Reading a minibinder interface on a bacterial oxidoreductase

The binder covers an exposed, largely hydrophobic strand of the target, the helix beside it and nearby loops. The target comes from a bacterial SDR family NAD(P)-dependent oxidoreductase, and the binder has 89 residues. The structures and binding effects described here, however plausible, are computed and have not been measured.

Target sequence: MSTAPSVSPSRRDPALLGQTVVIIGGSAGIGLATARHARAEGAGVILTGRNPGRLRSAATDVGAVSTAAFDANAPE

Starting binder: SNLPINIVIDPKAADGADEAAAAENPEVARRNARLIIEGLKPGKPPANAVQANLEDAIIVLRIMRKSSKYSKSLKKGFQAAIKILKQMQ

Here is the predicted structure of the unmutated complex.
């Protein structure tokens, strides 16, 4: 029921409310952790990453607004 | 009304350093993420972030996409971000 960000920041205004944070490399590591914190601070989060399955899982975990997978091996 | 777009780059995750190193120490990752978010507040973006309005963010990403400073994988990530940001215009 209360799986939304009901964490301790309820005592103050979210620092990033109304902002958009785009994470290049958002499916793991510091990128994913940053996405979580940005979301907790009220930002809309867009994740990009190389592995579509891992990116989709991360987006669900974070509550991201959208995702964009990229293929590092694609010809260009 | 013209709130900034923040672009945060994690080169380890984006470069496909596909070892478990990207997910290694969750306490370190959490601490560093908090510092990055603290730096996204207006006026003091960290070195691994770009803060700009929508139009300027696209321009900066295009410049970064052409720079020899970034890996091929990162440049693909920049292009993915450009596509999303263009849809927001």
């Amino acid at each position: 029921m209360s799986t939304a960000p009901s964490v301790s920041p309820s005592r103050r205004d979210p620092a990033l409310l109304g902002q958009t944070v785009v994470i290049i490399g958002g499916s793991a590591g510091i990128g994913l952790a940053t996405a979580r914190h940005a979301r907790a601070e009220g930002a809309g989060v867009i994740l990009t990453g190389r592995n579509p399955g891992r990116l989709r899982s991360a987006a669900t975990d974070v509550g991201a607004v959208s995702t964009a997978a990229f293929d590092a091996n694609a010809p260009e | 009304s013209n709130l900034p777009i923040n672009i945060v780059i994690d080169p380890k995750a984006a470069d496909g350093a596909d070892e478990a190193a990207a997910a290694e120490n969750p306490e370190v990752a959490r601490r560093n993420a908090r510092l990055i978010i603290e730096g996204l507040k207006p006026g003091k973006p960290p070195a691994n972030a770009v803060q700009a309005n929508l139009e300027d963010a696209i321009i900066v990403l295009r410049i970064m996409r052409k720079s020899s400073k970034y890996s091929k994988s990162l440049k693909k990530g920049f292009q993915a971000a450009i596509k999303i940001l263009k849809q927001m215009q």

The binder's first strand pairs with the target's strand from Thr20 to Ile24, its third helix lies along the target's helix, and its fifth helix reaches target Phe70. Each mutant is made from, and compared with, the best design so far.

What does G16L do in a binder loop? Result: Predicted binding is about the same. Leucine keeps glycine's backbone hydrogen bond to target Arg50, which needs no particular side chain. Binder Asp15 and Asp18 gain contacts with target Arg50 and Arg54, to no net benefit.

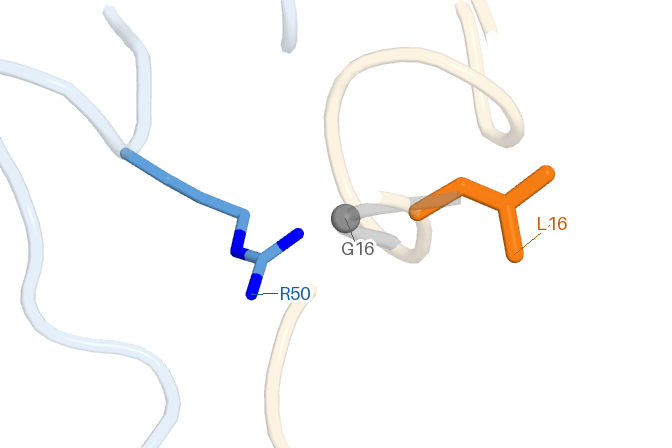
G16L beside target Arg50, with the old side chain gray, the new one orange and target residues blue. Only one of the repeated predictions is pictured each time, with dashes for its possible hydrogen bonds; some don't hold up in repeat predictions, and the text doesn't count them.

How does I5K, in the binder's first strand, fare? Result: This mutant is a far poorer predicted binder. Ile5 rests against target Thr20, whereas the lysine version cannot be placed reliably. A charge may be hard to accommodate in this hydrophobic strand.

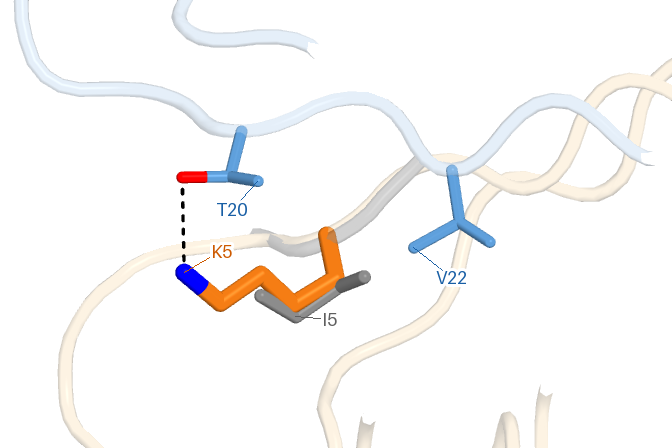
I5K with target Thr20 and Val22.

What happens with L3K, in the binder's opening loop? Result: The predicted stability of the complex is essentially unchanged. Lysine lies against target Gly18 as leucine does, suggesting that this peripheral spot tolerates charge.

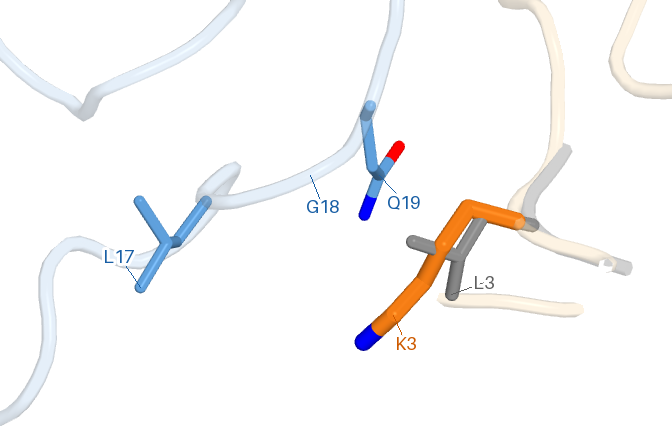
L3K with target Leu17, Gly18 and Gln19.

And L3N at the same position? Result: It is an equally good predicted binder. Asparagine keeps the contact with target Gly18 and adds a hydrogen bond to its backbone. Such a bond may merely replace one with water.

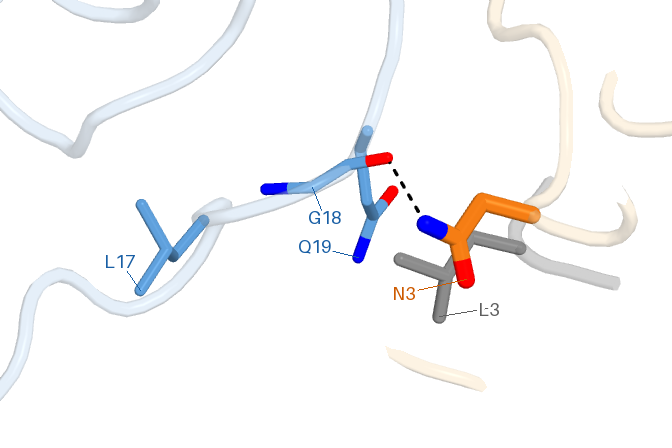
L3N near target Leu17, Gly18 and Gln19.

What follows from A33G in the binder's third helix? Result: The mutation is predicted to stabilize the complex and is carried forward. Alanine presses against target Ala33 and Thr34, while glycine only grazes that helix. Elsewhere, binder Asn6 gains a hydrogen bond to the backbone of target Thr20, the Asp15 backbone bonds to target Arg50, and Asp18 meets target Arg54. Glycine usually weakens a helix, but losing the methyl group may let the partners settle together more comfortably.

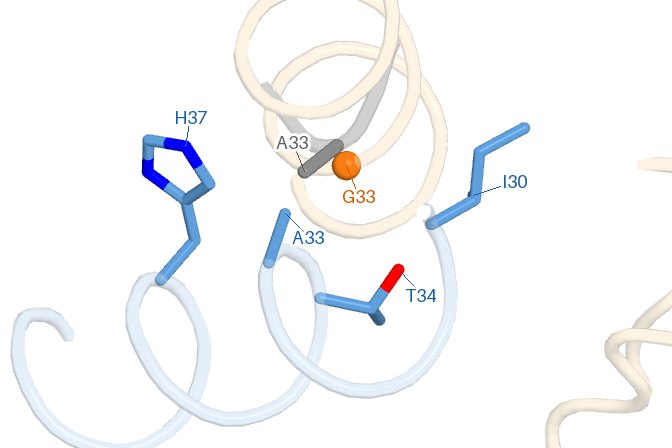
A33G with target Ile30, Ala33, Thr34 and His37.

How does E27K, in the same helix, affect the A33G design? Result: It is predicted to destabilize the complex greatly. Neither side chain has a lasting target contact, yet binder Asn6, Val8 and Gly16 lose interactions with target Thr20, Ile23 and Arg50. The charge reversal may act indirectly, since local contacts do not explain the result.

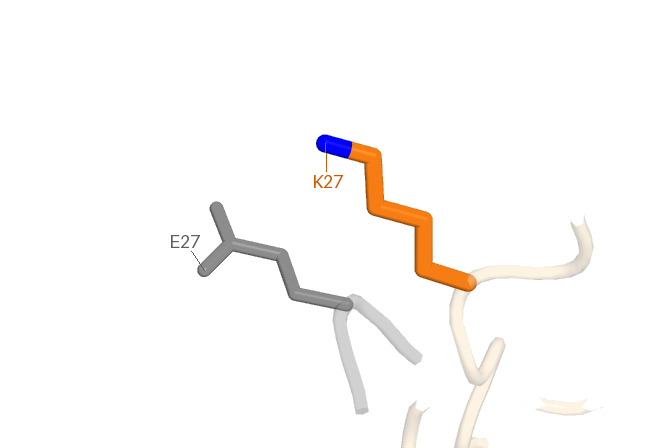
E27K, with the old binder laid onto the new pose.

What about V50I in the binder's second strand? Result: Predicted binding stays about level. Neither hydrophobic side chain engages the target. Binder Ala81 gains contact with target Ile24 while Ile5 loses target Thr20, among other small changes that seem to cancel.

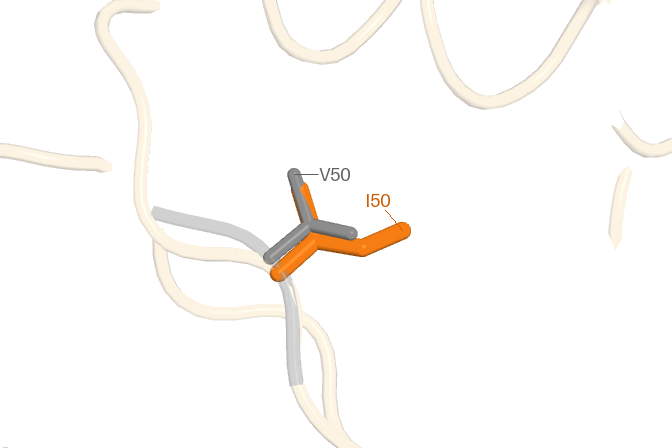
V50I, with no target residue close enough to draw.

What is the effect of L85I in the binder's fifth helix? Result: The mutant is a poorer predicted binder. Leucine brushes target Val22, but isoleucine does not, and the salt bridge from binder Lys41 to target Glu41 disappears. Branching next to the backbone may suit this helix less well.

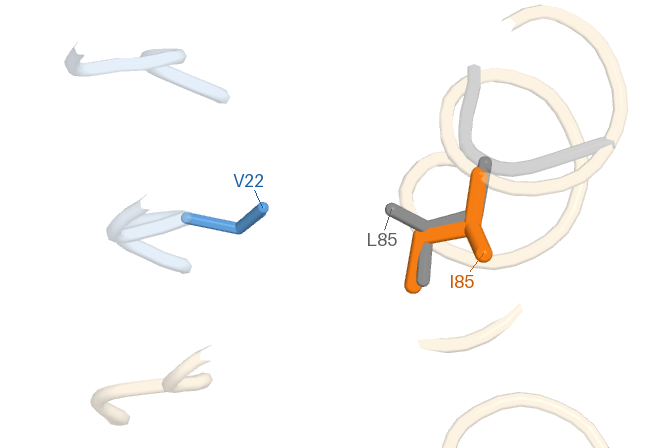
L85I beside target Val22.

How does A81W, one turn earlier, compare? Result: It is predicted to destabilize the complex. Alanine sits lightly against target Val22 and Ile24. Tryptophan makes no lasting target contact, and the binder moves, pulling its Leu3 and Pro4 away from target Gly18 and Gln19. The ring probably does not fit in the original arrangement.

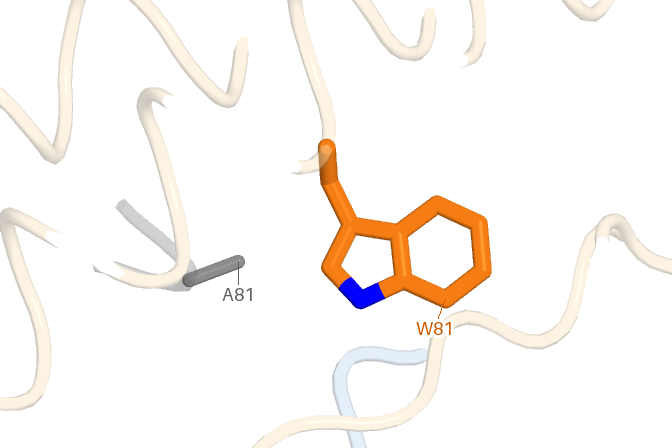
A81W, with the old binder superimposed on the new pose.

What does I37Y do in the binder's third helix? Result: Predicted stability falls. Isoleucine nestles among target Leu16, Thr34, His37 and Ala38. Tyrosine gives up Thr34 and Ala38 and hydrogen bonds to target Glu41, which loses its salt bridge with binder Lys41. A compact aliphatic group seems to suit this patch better.

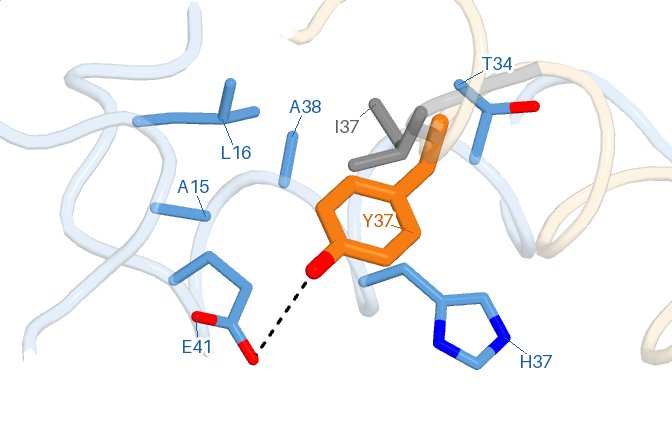
I37Y among target Ala15, Leu16, Thr34, His37, Ala38 and Glu41.

How does F78I fare in the binder's fifth helix? Result: This mutant is a poorer predicted binder. Phenylalanine covers target Ile24, which the shorter isoleucine hardly reaches, and binder Ile5 and Val8 lose contacts along the target strand. The ring probably helps fill the hydrophobic space beside the paired strands.

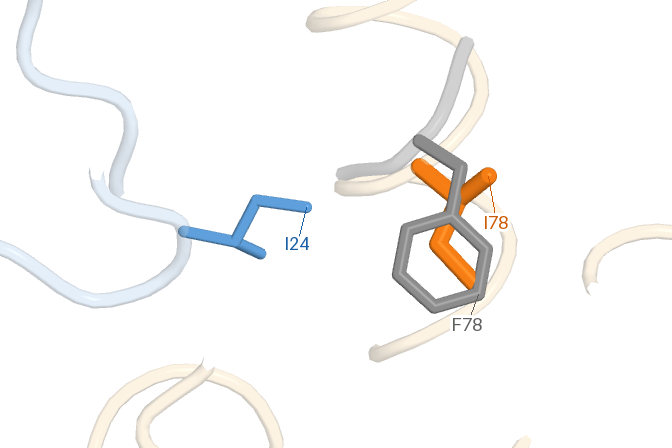
F78I beside target Ile24.

What happens with P42K, at the end of the binder's third helix? Result: The mutation is predicted to stabilize the complex and is kept alongside A33G. Neither residue holds a contact with the target. Binder Leu3 gains target Gln19 and Ile7 gains target Val22, while Ile37 loses target Leu16. Removing proline may relax the backbone, though the contacts do not establish a cause.

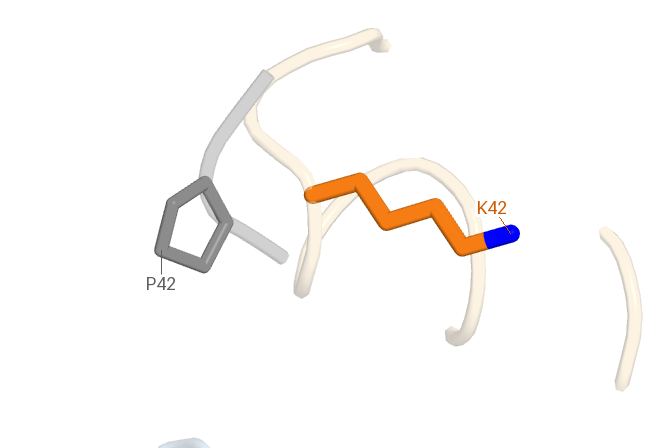
P42K, with no target residue near enough to show.

What does K76A, in the fifth helix, do to the A33G/P42K design? Result: Predicted binding is much the same. Lysine touches target Phe70, Ala72 and Ala74 and hydrogen bonds to the Ala74 backbone. Alanine retains only Phe70, so the longer reach appears dispensable.

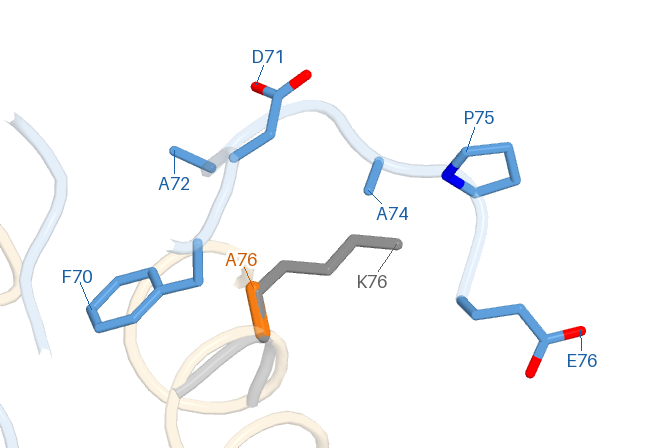
K76A with target Phe70, Asp71, Ala72, Ala74, Pro75 and Glu76.

What about N32S in the binder's third helix? Result: The mutant is a comparable predicted binder. Serine leans on target Ile30 as asparagine does, so either small polar residue seems adequate.

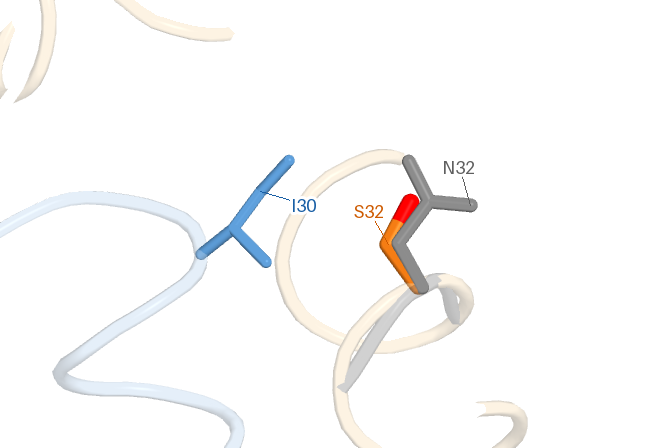
N32S beside target Ile30.

How does N6F affect the binder's first strand? Result: It is predicted to destabilize the complex. Phenylalanine preserves the backbone pairing with target Thr20 and Val22 and lies against Gln19 and Val21. However, it cannot make asparagine's side-chain hydrogen bonds to target Gln19 and the Thr20 backbone, which probably accounts for the loss.

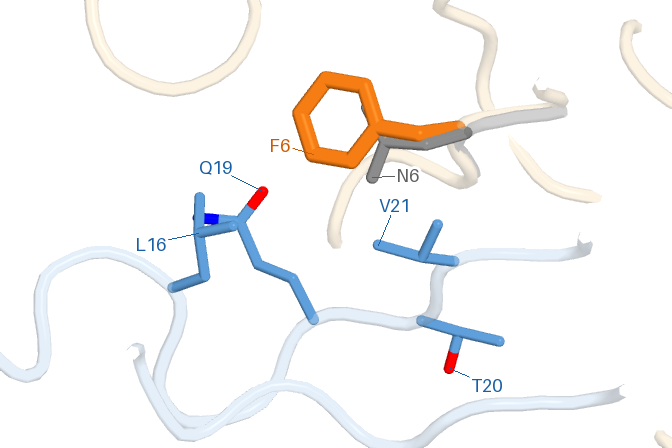
N6F with target Leu16, Gln19, Thr20 and Val21.

What follows from E38D in the binder's third helix? Result: Predicted stability is about unchanged. Glutamate sits near the like charge of target Glu41, and the shorter aspartate withdraws from it. Any repulsion was apparently minor.

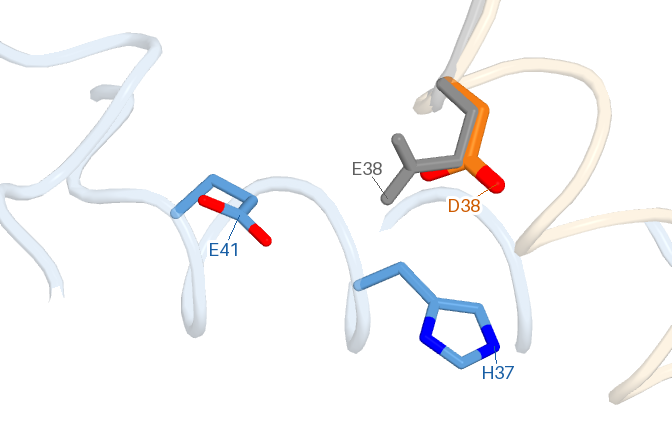
E38D near target His37 and Glu41.

What does D10V do at the end of the binder's first strand? Result: The mutant is a far poorer predicted binder. Aspartate hydrogen bonds to the backbone of target Ile30 and Gly31, at the start of the target helix, where exposed amide groups welcome a negative charge. Valine keeps the backbone pairing with target Ile24 and still touches Ile30, but cannot cap the helix, the likely reason for the drop.

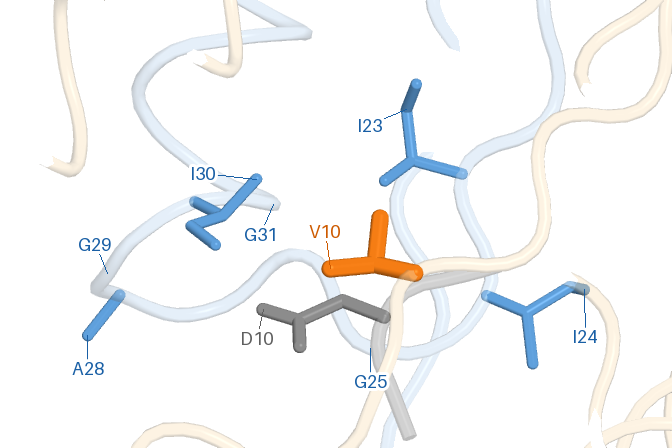
D10V with target Ile23, Ile24, Gly25 and Ala28 through Gly31.

How does A14S fare in the binder's first helix? Result: It is predicted to destabilize the complex. Alanine's methyl group rests on target Ile24, a contact serine loses. Binder Ile7 also leaves Ile24, and Asp10 loses its bond to target Ile30. A hydroxyl seems ill suited to this nonpolar spot.

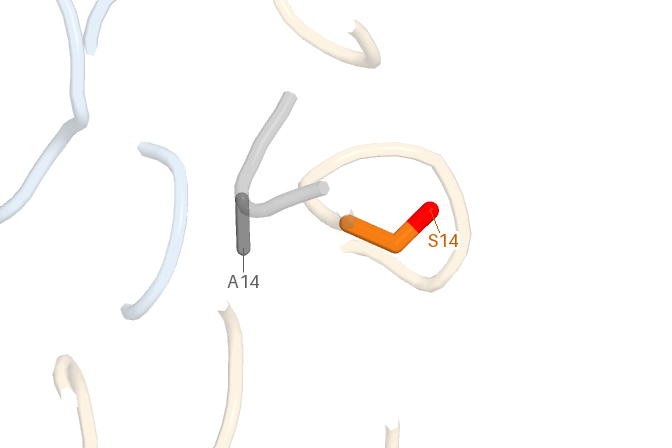
A14S, with the old binder overlaid on the new pose.

What is the effect of E19D in the binder's second helix? Result: Predicted binding holds about steady. Glutamate only skims target Arg54, whereas aspartate forms a salt bridge with it. Water may compete with this pairing enough to offset the gain.

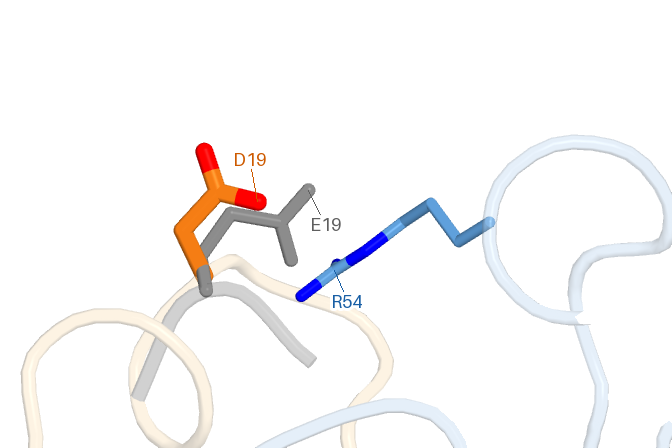
E19D beside target Arg54.

The best design overall is A33G/P42K, a far better predicted binder than the starting design, with a confidently modelled interface.

Final binder: SNLPINIVIDPKAADGADEAAAAENPEVARRNGRLIIEGLKKGKPPANAVQANLEDAIIVLRIMRKSSKYSKSLKKGFQAAIKILKQMQ

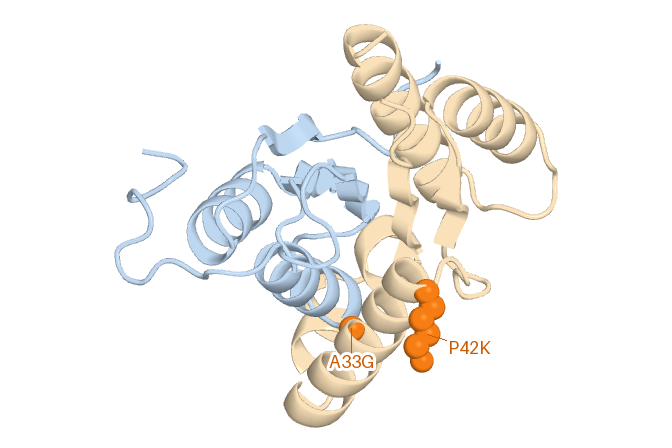
The final complex, with the target pale blue, the binder pale orange and side chains that differ from the start as orange spheres.

For this target, the predictions favor a binder strand paired with target Thr20 through Ile24, with a hydrophobic residue at binder position 5, asparagine at 6 for hydrogen bonding, and aspartate at 10 to cap the target helix. Around target Val22 and Ile24, they favor nonpolar binder residues of matching size: Ala14, Phe78, Ala81 and Leu85. Against the target helix, glycine at binder position 33 and a compact hydrophobe at 37 do best. Away from the target, lysine is preferred to proline at binder position 42, and glutamate to lysine at 27.

The predictions argue against a positive charge at binder position 5, large rings at 6, 37 or 81, a hydroxyl at 14 and loss of the helix cap. Binder positions 3, 16, 19, 32, 38, 50 and 76 tolerate the substitutions tried, and extra polar contacts at the margins bring no clear gain in predicted binding.